User: The target is a 2Fe-2S iron-sulfur cluster binding domain-containing protein from Clostridia, and the binder is a nanobody, each numbered sequentially along its chain.

Target: MGIKVRFISEVEIKTGKTALKAAKEAGIKLKDSCDGKGKCGKCIVKILDGQASEPTKEEKKLLKENELRDGFRLACQVELLEDTVIGLVND

Starting design: EVQLVESGGGLVQPGGSLTLSCAASGFTFSDVDMAWYRQAPGKKRELVAFINKYGKTYYMDSVKGRFTISRDNAKNSVYLQMNSLRAEDTAVYYCAAFDMSRRSLSWGQGTLVTVSS

A model of the two together, with the target as the first chain:
Amino acid sequence: MGIKVRFISEVEIKTGKTALKAAKEAGIKLKDSCDGKGKCGKCIVKILDGQASEPTKEEKKLLKENELRDGFRLACQVELLEDTVIGLVND
Amino acid sequence: EVQLVESGGGLVQPGGSLTLSCAASGFTFSDVDMAWYRQAPGKKRELVAFINKYGKTYYMDSVKGRFTISRDNAKNSVYLQMNSLRAEDTAVYYCAAFDMSRRSLSWGQGTLVTVSS
Repeated sequence: MGIKVRFISEVEIKTGKTALKAAKEAGIKLKDSCDGKGKCGKCIVKILDGQASEPTKEEKKLLKENELRDGFRLACQVELLEDTVIGLVND
Repeated sequence: EVQLVESGGGLVQPGGSLTLSCAASGFTFSDVDMAWYRQAPGKKRELVAFINKYGKTYYMDSVKGRFTISRDNAKNSVYLQMNSLRAEDTAVYYCAAFDMSRRSLSWGQGTLVTVSS
């Protein structure tokens, strides 16, 4: 069963894949200097709409509780559970 | 303190138009992305429209072609022009501000839009 993920673009992936995987399949470059291992904190995105996995231990180490509650996640860690809209950090 | 104050909600007939405004204070408005969300009774909040700090806009399919988001950085305001309104657009509309570099999210208190004959 596939879900739709929008990065202000659209790609279809299987449920439970990470936001980083979805971005790669959509041809969207995200910073991931630790190659998706969850240690560098450079793949930060915002879940604008849709359900995602609970924060990982890696996410809790690098993001504050209020940031996680507000939907800021590591793209390499967060798994997408339904159709989602993801905001990119445009620094 | 960050404040977002929505206005412009009200009762409108199907097919009508309405303009929502959101006045912002307490941050550097030109540095944040803005959005409108809505929540109908018994439903979860959903994204309606998004505008980044450079003015690039994005719309959910349910409103594309009918709604227009805009921002006026000189007035610290974001707007939602709603045209061709339908009963399913009835909801409380919320303004949201995203500071991606500080990783903070702020919400307004909401303004009710009712589309009814």

How does the binder sit?

Expert: The structures and binding changes here are all computed, not measured. In the binder's framework, Tyr37 hydrogen-bonds to the backbone of target Leu48, Leu47 rests on target Asp49 and Val85, and Lys44 and Asp61 form salt bridges with target Glu82 and Arg6. In CDR2, Phe50 meets target Leu48, and Tyr58 meets target Ile8. CDR3 lays Phe98, Met100, Arg103 and Leu105 across a target patch including Lys46, Glu67, Asp70 and Phe72.

User: What does the first trial, Y54F+R103H, do?

Expert: Binder Tyr54 grazes target Asn90, while Arg103 lies against target Ile44, Leu63 and Phe72 and pairs with Glu67. Computed binding is about unchanged, so the starting design remains the incumbent. Phe54 has no stable contact. His103 touches target Phe72 and hydrogen-bonds to Glu67, which may substitute for the salt bridge.

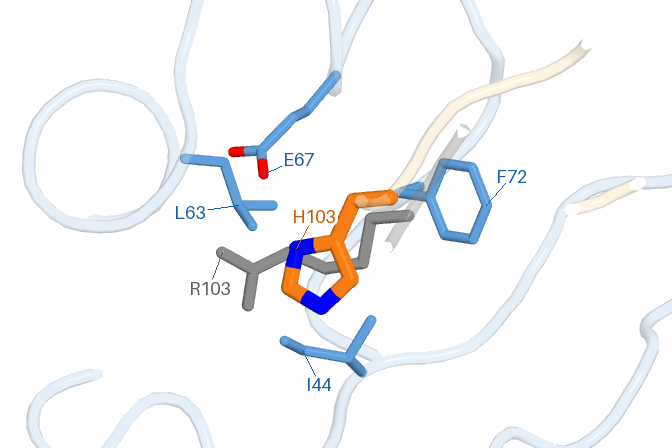
R103H near target Ile44, Leu63, Glu67 and Phe72, with the old side chain gray, the new one orange and target residues blue. Here and below, any dashes link polar atoms that lie close in one sampled model; the text follows the consensus of the predictions, so the two can differ.

User: And K56E?

Expert: Binder Lys56, in CDR2, has no lasting contact with the target. The mutation ranks higher and is carried forward. Glu56 lies against target Val5 and Arg6 and hydrogen-bonds to their backbone. A carboxylate can accept bonds from backbone amides, and probably suits the positive Arg6 better than lysine does.

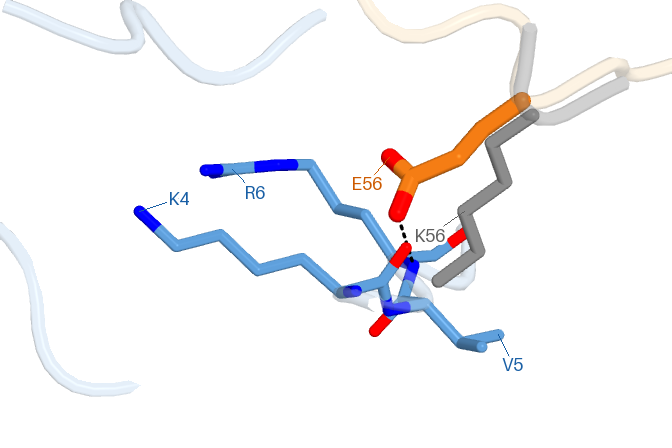
K56E beside target Lys4, Val5 and Arg6.

User: What about Y54N?

Expert: In the incumbent, Tyr54 rests on target Asn90. The ranking hardly moves, and the mutation is not kept. Asn54 loses the contact, suggesting that it contributes little.

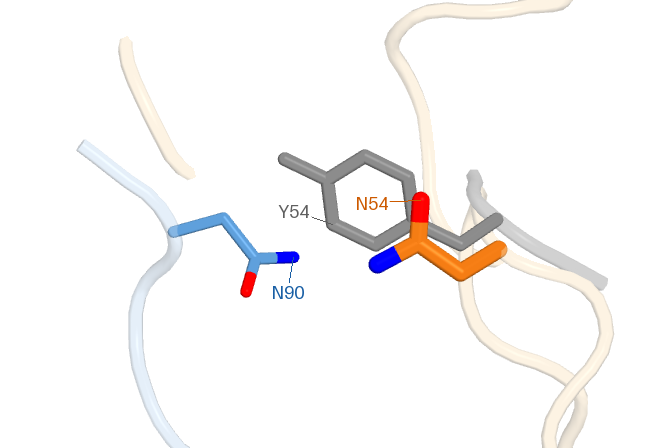
Y54N near target Asn90.

User: How does Y54W+R103G fare?

Expert: Binder Tyr54 touches target Asn90, and Arg103 meets target Leu63 and pairs with Glu67. Computed binding goes down sharply, so the incumbent stays. The complex cannot be placed reliably, leaving new contacts unknown. Glycine gives up the salt bridge and may loosen CDR3, though the bulky tryptophan could contribute.

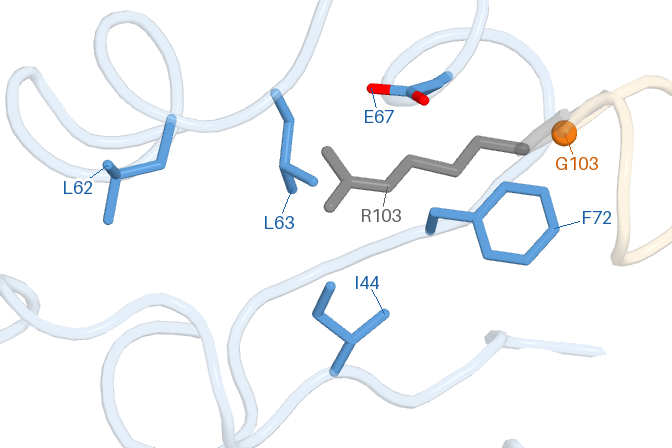
R103G among target Ile44, Leu62, Leu63, Glu67 and Phe72.

User: What happens with D33T+L105H?

Expert: Binder Asp33, in CDR1, brushes target Asn90, and Leu105 leans on target Asp70. The pair ranks about level and is set aside. Thr33 makes no steady contact, while His105 keeps target Asp70 and adds a hydrogen bond to Lys46. Such a bond may merely replace one to water.

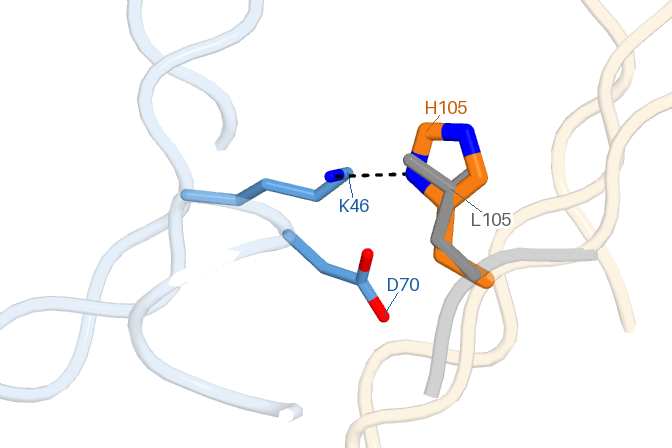
L105H with target Lys46 and Asp70.

User: And Y54D+Y58L?

Expert: Binder Tyr54 contacts target Asn90, and Tyr58 covers target Arg6 and Ile8. The calculation has no clear preference, so the incumbent stands. Asp54 loses the contact, while Leu58 sits against target Ile8 and Val85, apparently trading one nonpolar fit for another.

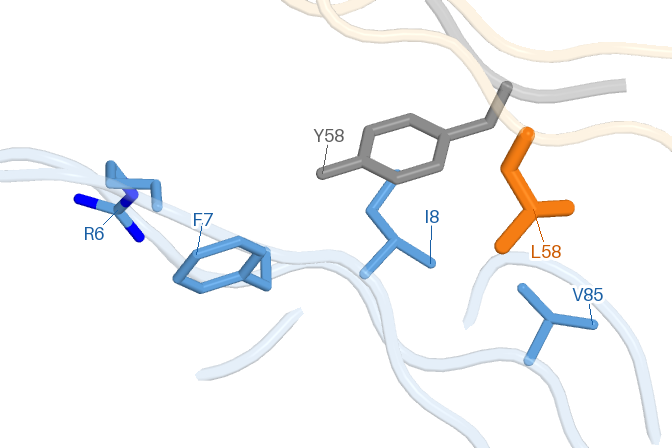
Y58L near target Arg6, Phe7, Ile8 and Val85.

User: What does F50K do?

Expert: The ring of binder Phe50 lies on target Leu48. This trial is a predicted loss and is dropped. No dependable arrangement emerges, but a charged lysine is plausibly a poor partner for that hydrophobic side chain.

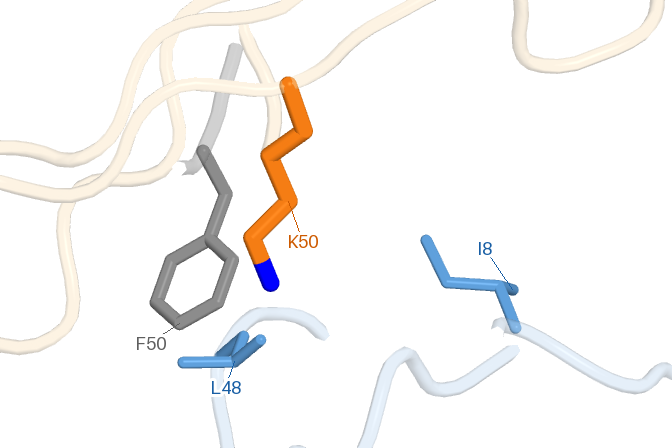
F50K beside target Ile8 and Leu48.

User: And F50Y?

Expert: The same ring on target Leu48 is replaced. Computed binding holds steady, and the incumbent keeps Phe50. Tyr50 preserves the contact, probably because it is also aromatic, although binder Lys53 loses a salt bridge to target Asp91.

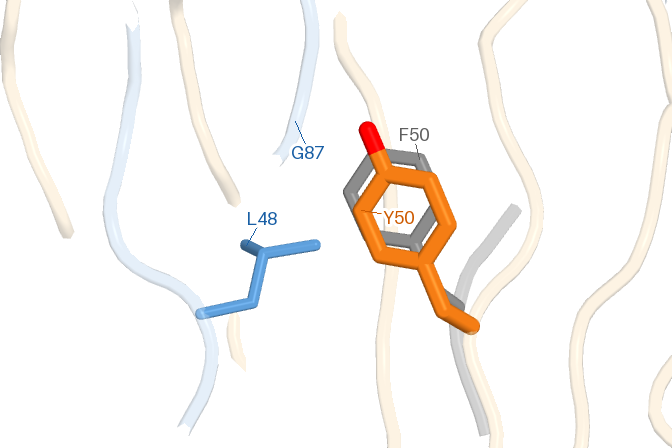
F50Y with target Leu48 and Gly87.

User: How about N52L+E56Y?

Expert: Binder Asn52 skims target Arg6 and Asn90, while Glu56 bonds to the backbone of target Val5 and Arg6. The pair is disfavored by the calculation and discarded. Its placement is too uncertain to read contacts. Losing the carboxylate may matter, but neither mutation is isolated.

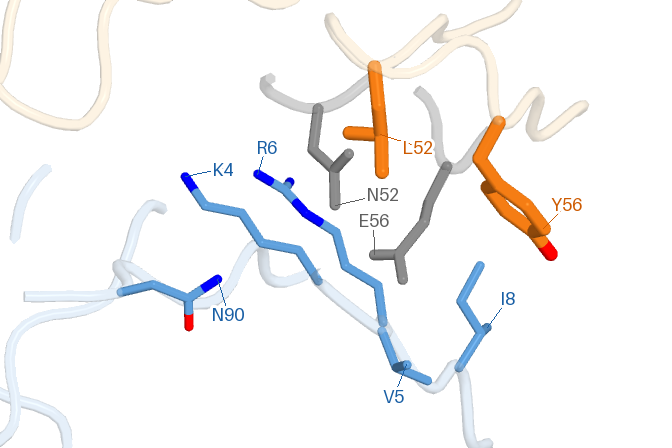
N52L+E56Y near target Lys4, Val5, Arg6, Ile8 and Asn90.

User: What comes of F98I?

Expert: Binder Phe98 sits against target Lys46 and Leu48. The modelled interaction gets stronger, and Ile98 joins the incumbent. It touches target Lys46 and Phe72, while binder Met100 gains target Val45 and binder Leu105 gains target Lys46. The smaller, branched side chain seems to let CDR3 settle closer.

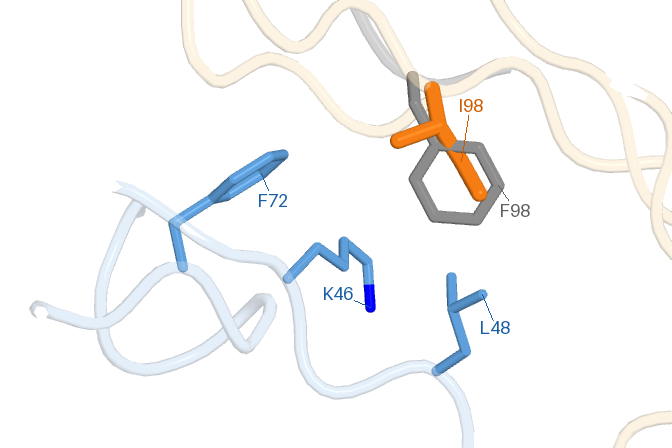
F98I among target Lys46, Leu48 and Phe72.

User: What if two earlier mutations are combined, as F50Y+Y54N?

Expert: Binder Phe50 rests on target Leu48, and Tyr54 now hydrogen-bonds to the backbone of target Asn90. Computed binding goes up, and both are kept. Tyr50 holds Leu48, while Asn54 only grazes Asn90. Binder Lys53 takes over that backbone bond, and binder Tyr58 bonds to target Arg6 as Glu56 lets go of target Val5 and Arg6. Each mutation was neutral alone, before Ile98, so the gain may reflect a CDR2 rearrangement that depends on the combination or the new background.

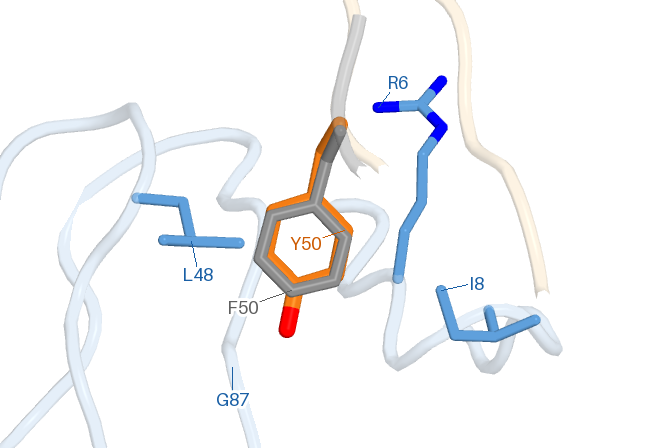
F50Y near target Arg6, Ile8, Leu48 and Gly87.

User: And Y50F+E56F?

Expert: Binder Tyr50 lies on target Leu48, and Glu56 now just brushes target Ile8. The design ranks far lower, leaving the incumbent in place. Phe50 keeps Leu48, Phe56 covers target Arg6 and Ile8, and binder Met60 gains target Val85. These contacts do not explain the loss. Removing negative charge near Arg6 might, as might losing the tyrosine hydroxyl.

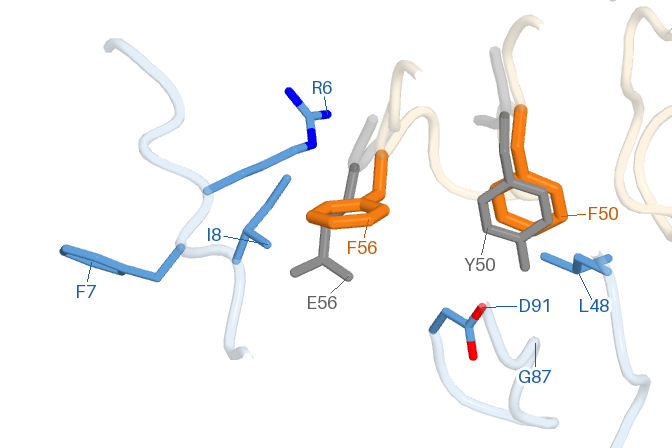
Y50F+E56F with target Arg6, Phe7, Ile8, Leu48, Gly87 and Asp91.

User: How does R103L+L105S do?

Expert: Binder Arg103 touches target Ile44 and Phe72 and pairs with Glu67, while Leu105 rests on target Lys46 and Asp70. The modelled interaction gets weaker, and neither mutation is kept. Leu103 retains its neighbors and adds target Val89, but cannot form the salt bridge. Ser105 exchanges packing for hydrogen bonds to the same partners. Binder Lys53 and Tyr58 also lose their bonds to target Asn90 and Arg6, so the cost may be spread over several sites.

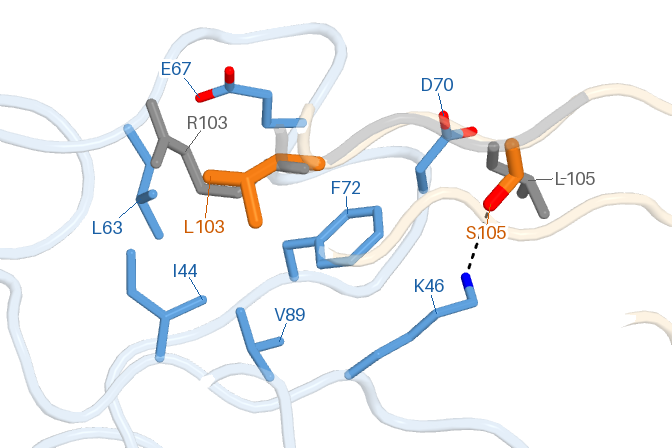
R103L+L105S among target Ile44, Lys46, Leu63, Glu67, Asp70, Phe72 and Val89.

User: What about I98D?

Expert: Binder Ile98 nestles against target Lys46 and Phe72. The predicted loss is large, so isoleucine stays. There is no trustworthy structure to inspect. Despite the nearby lysine, the site probably needs nonpolar contact, and burying a carboxylate beside Phe72 would be costly.

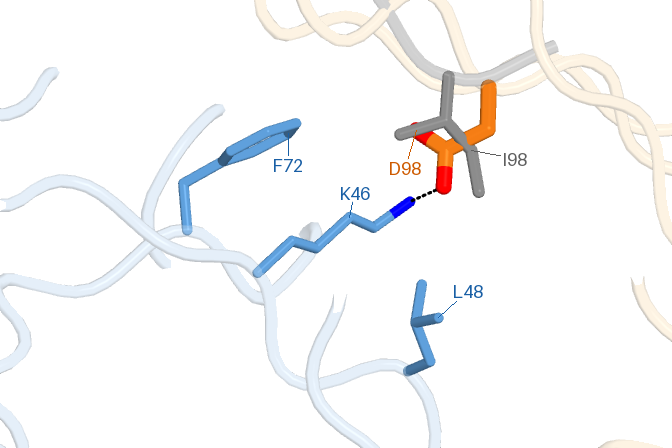
I98D beside target Lys46, Leu48 and Phe72.

User: And T57I+Y58A?

Expert: Binder Thr57 grazes target Ile8, while Tyr58 lies on target Arg6 and Val85 and hydrogen-bonds to that arginine. The pair is favored by the calculation and becomes the incumbent. Ile57 still only grazes Ile8, and Ala58 scarcely reaches target Arg6 and Phe7. However, binder Tyr59 gains a backbone hydrogen bond with Arg6, and binder Lys53 meets target Asp91. Removing the ring may let the backbone approach, though Ile57 could share the credit.

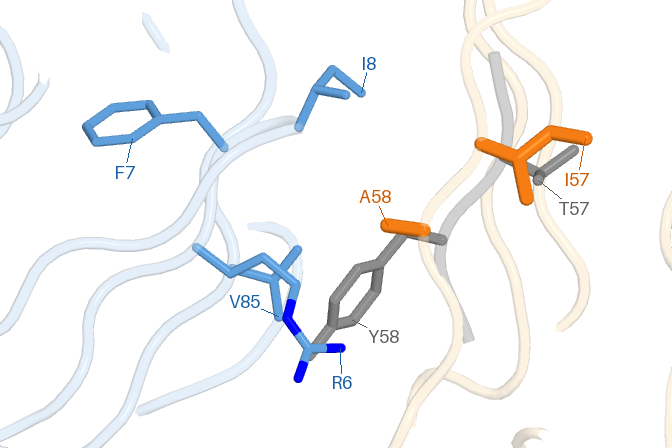
T57I+Y58A near target Arg6, Phe7, Ile8 and Val85.

User: What does E56L+R103N do?

Expert: Binder Glu56 rests on target Ile8, and Arg103 contacts target Ile44 and Phe72 while pairing with Glu67. Computed binding goes down steeply, and the incumbent stands. Leu56 and Asn103 keep those neighbors, but the salt bridge disappears. Binder Lys53 also loses target Asp91, and binder Met100 loses target Leu88. Removing two charges that complement the target is a likely cause, with each one's share unknown.

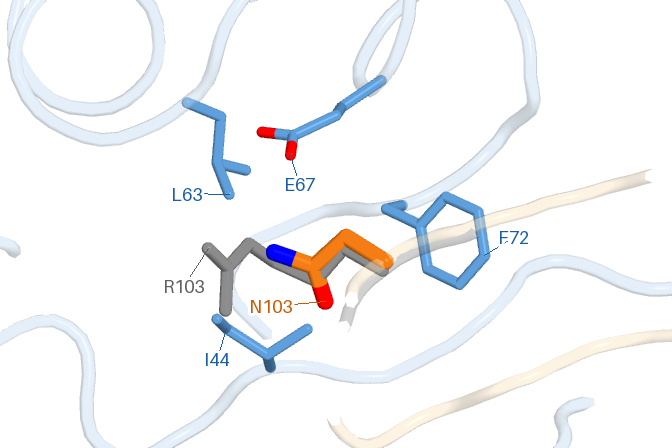
R103N with target Ile44, Leu63, Glu67 and Phe72.

User: And A58F+S104M?

Expert: Binder Ala58 lightly touches target Arg6 and Phe7, and Ser104 skims target Phe72. The ranking is essentially the same, so neither is adopted. Met104 remains peripheral. Phe58 settles on target Arg6 and Val85, but binder Tyr59 loses its backbone bond and binder Lys53 leaves target Asp91, changes that may cancel out.

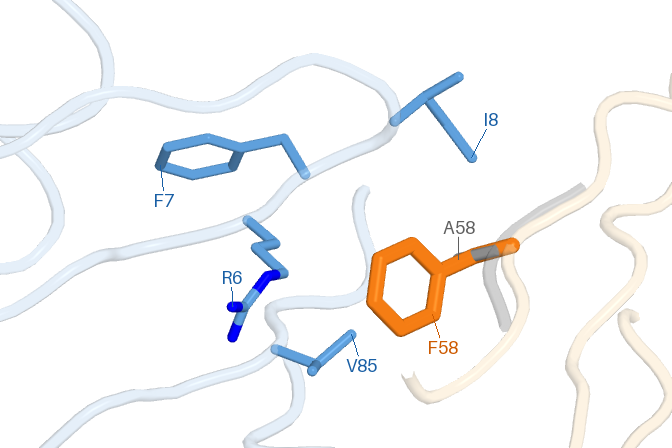
A58F beside target Arg6, Phe7, Ile8 and Val85.

User: Which design is best overall?

Expert: It carries F50Y+Y54N+K56E+T57I+Y58A+F98I and ranks far higher than the start, with moderate confidence in its predicted interface.

Final design: EVQLVESGGGLVQPGGSLTLSCAASGFTFSDVDMAWYRQAPGKKRELVAYINKNGEIAYMDSVKGRFTISRDNAKNSVYLQMNSLRAEDTAVYYCAAIDMSRRSLSWGQGTLVTVSS

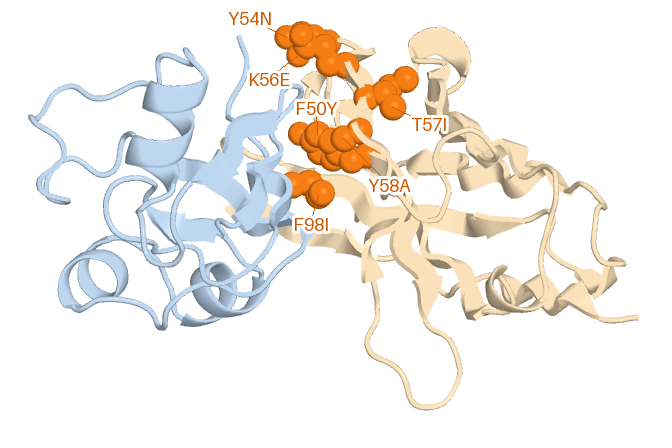
The whole final complex, with the target pale blue, the binder pale orange and side chains that differ from the start as orange spheres.

User: What does this target want from a binder?

Expert: The predictions favor a hydrophobic center in CDR3, with compact Ile98 against target Lys46 and Phe72, and Met100 reaching target Ile44 through Lys46 and Gly87 through Val89. They also favor an aromatic ring at binder position 50 over target Leu48. Framework Tyr37, Leu47 and Asp61 hold target Leu48, Asp49 and Arg6 respectively, although they, like Met100, are never varied.

Around that center, the calculation prefers Glu56 near target Arg6 and Ile8, and a partner for target Glu67 at binder position 103, either arginine or possibly histidine. Binder Lys53 and Tyr59 supply hydrogen bonds involving backbone atoms, which smaller residues at 54 and 58 may encourage.

The predictions argue against lysine at binder position 50 and aspartate at 98, both charges on nonpolar sites. Hydrophobic replacements at 56, and glycine, leucine or asparagine at 103, also look worth avoiding, though that evidence comes only from paired mutations.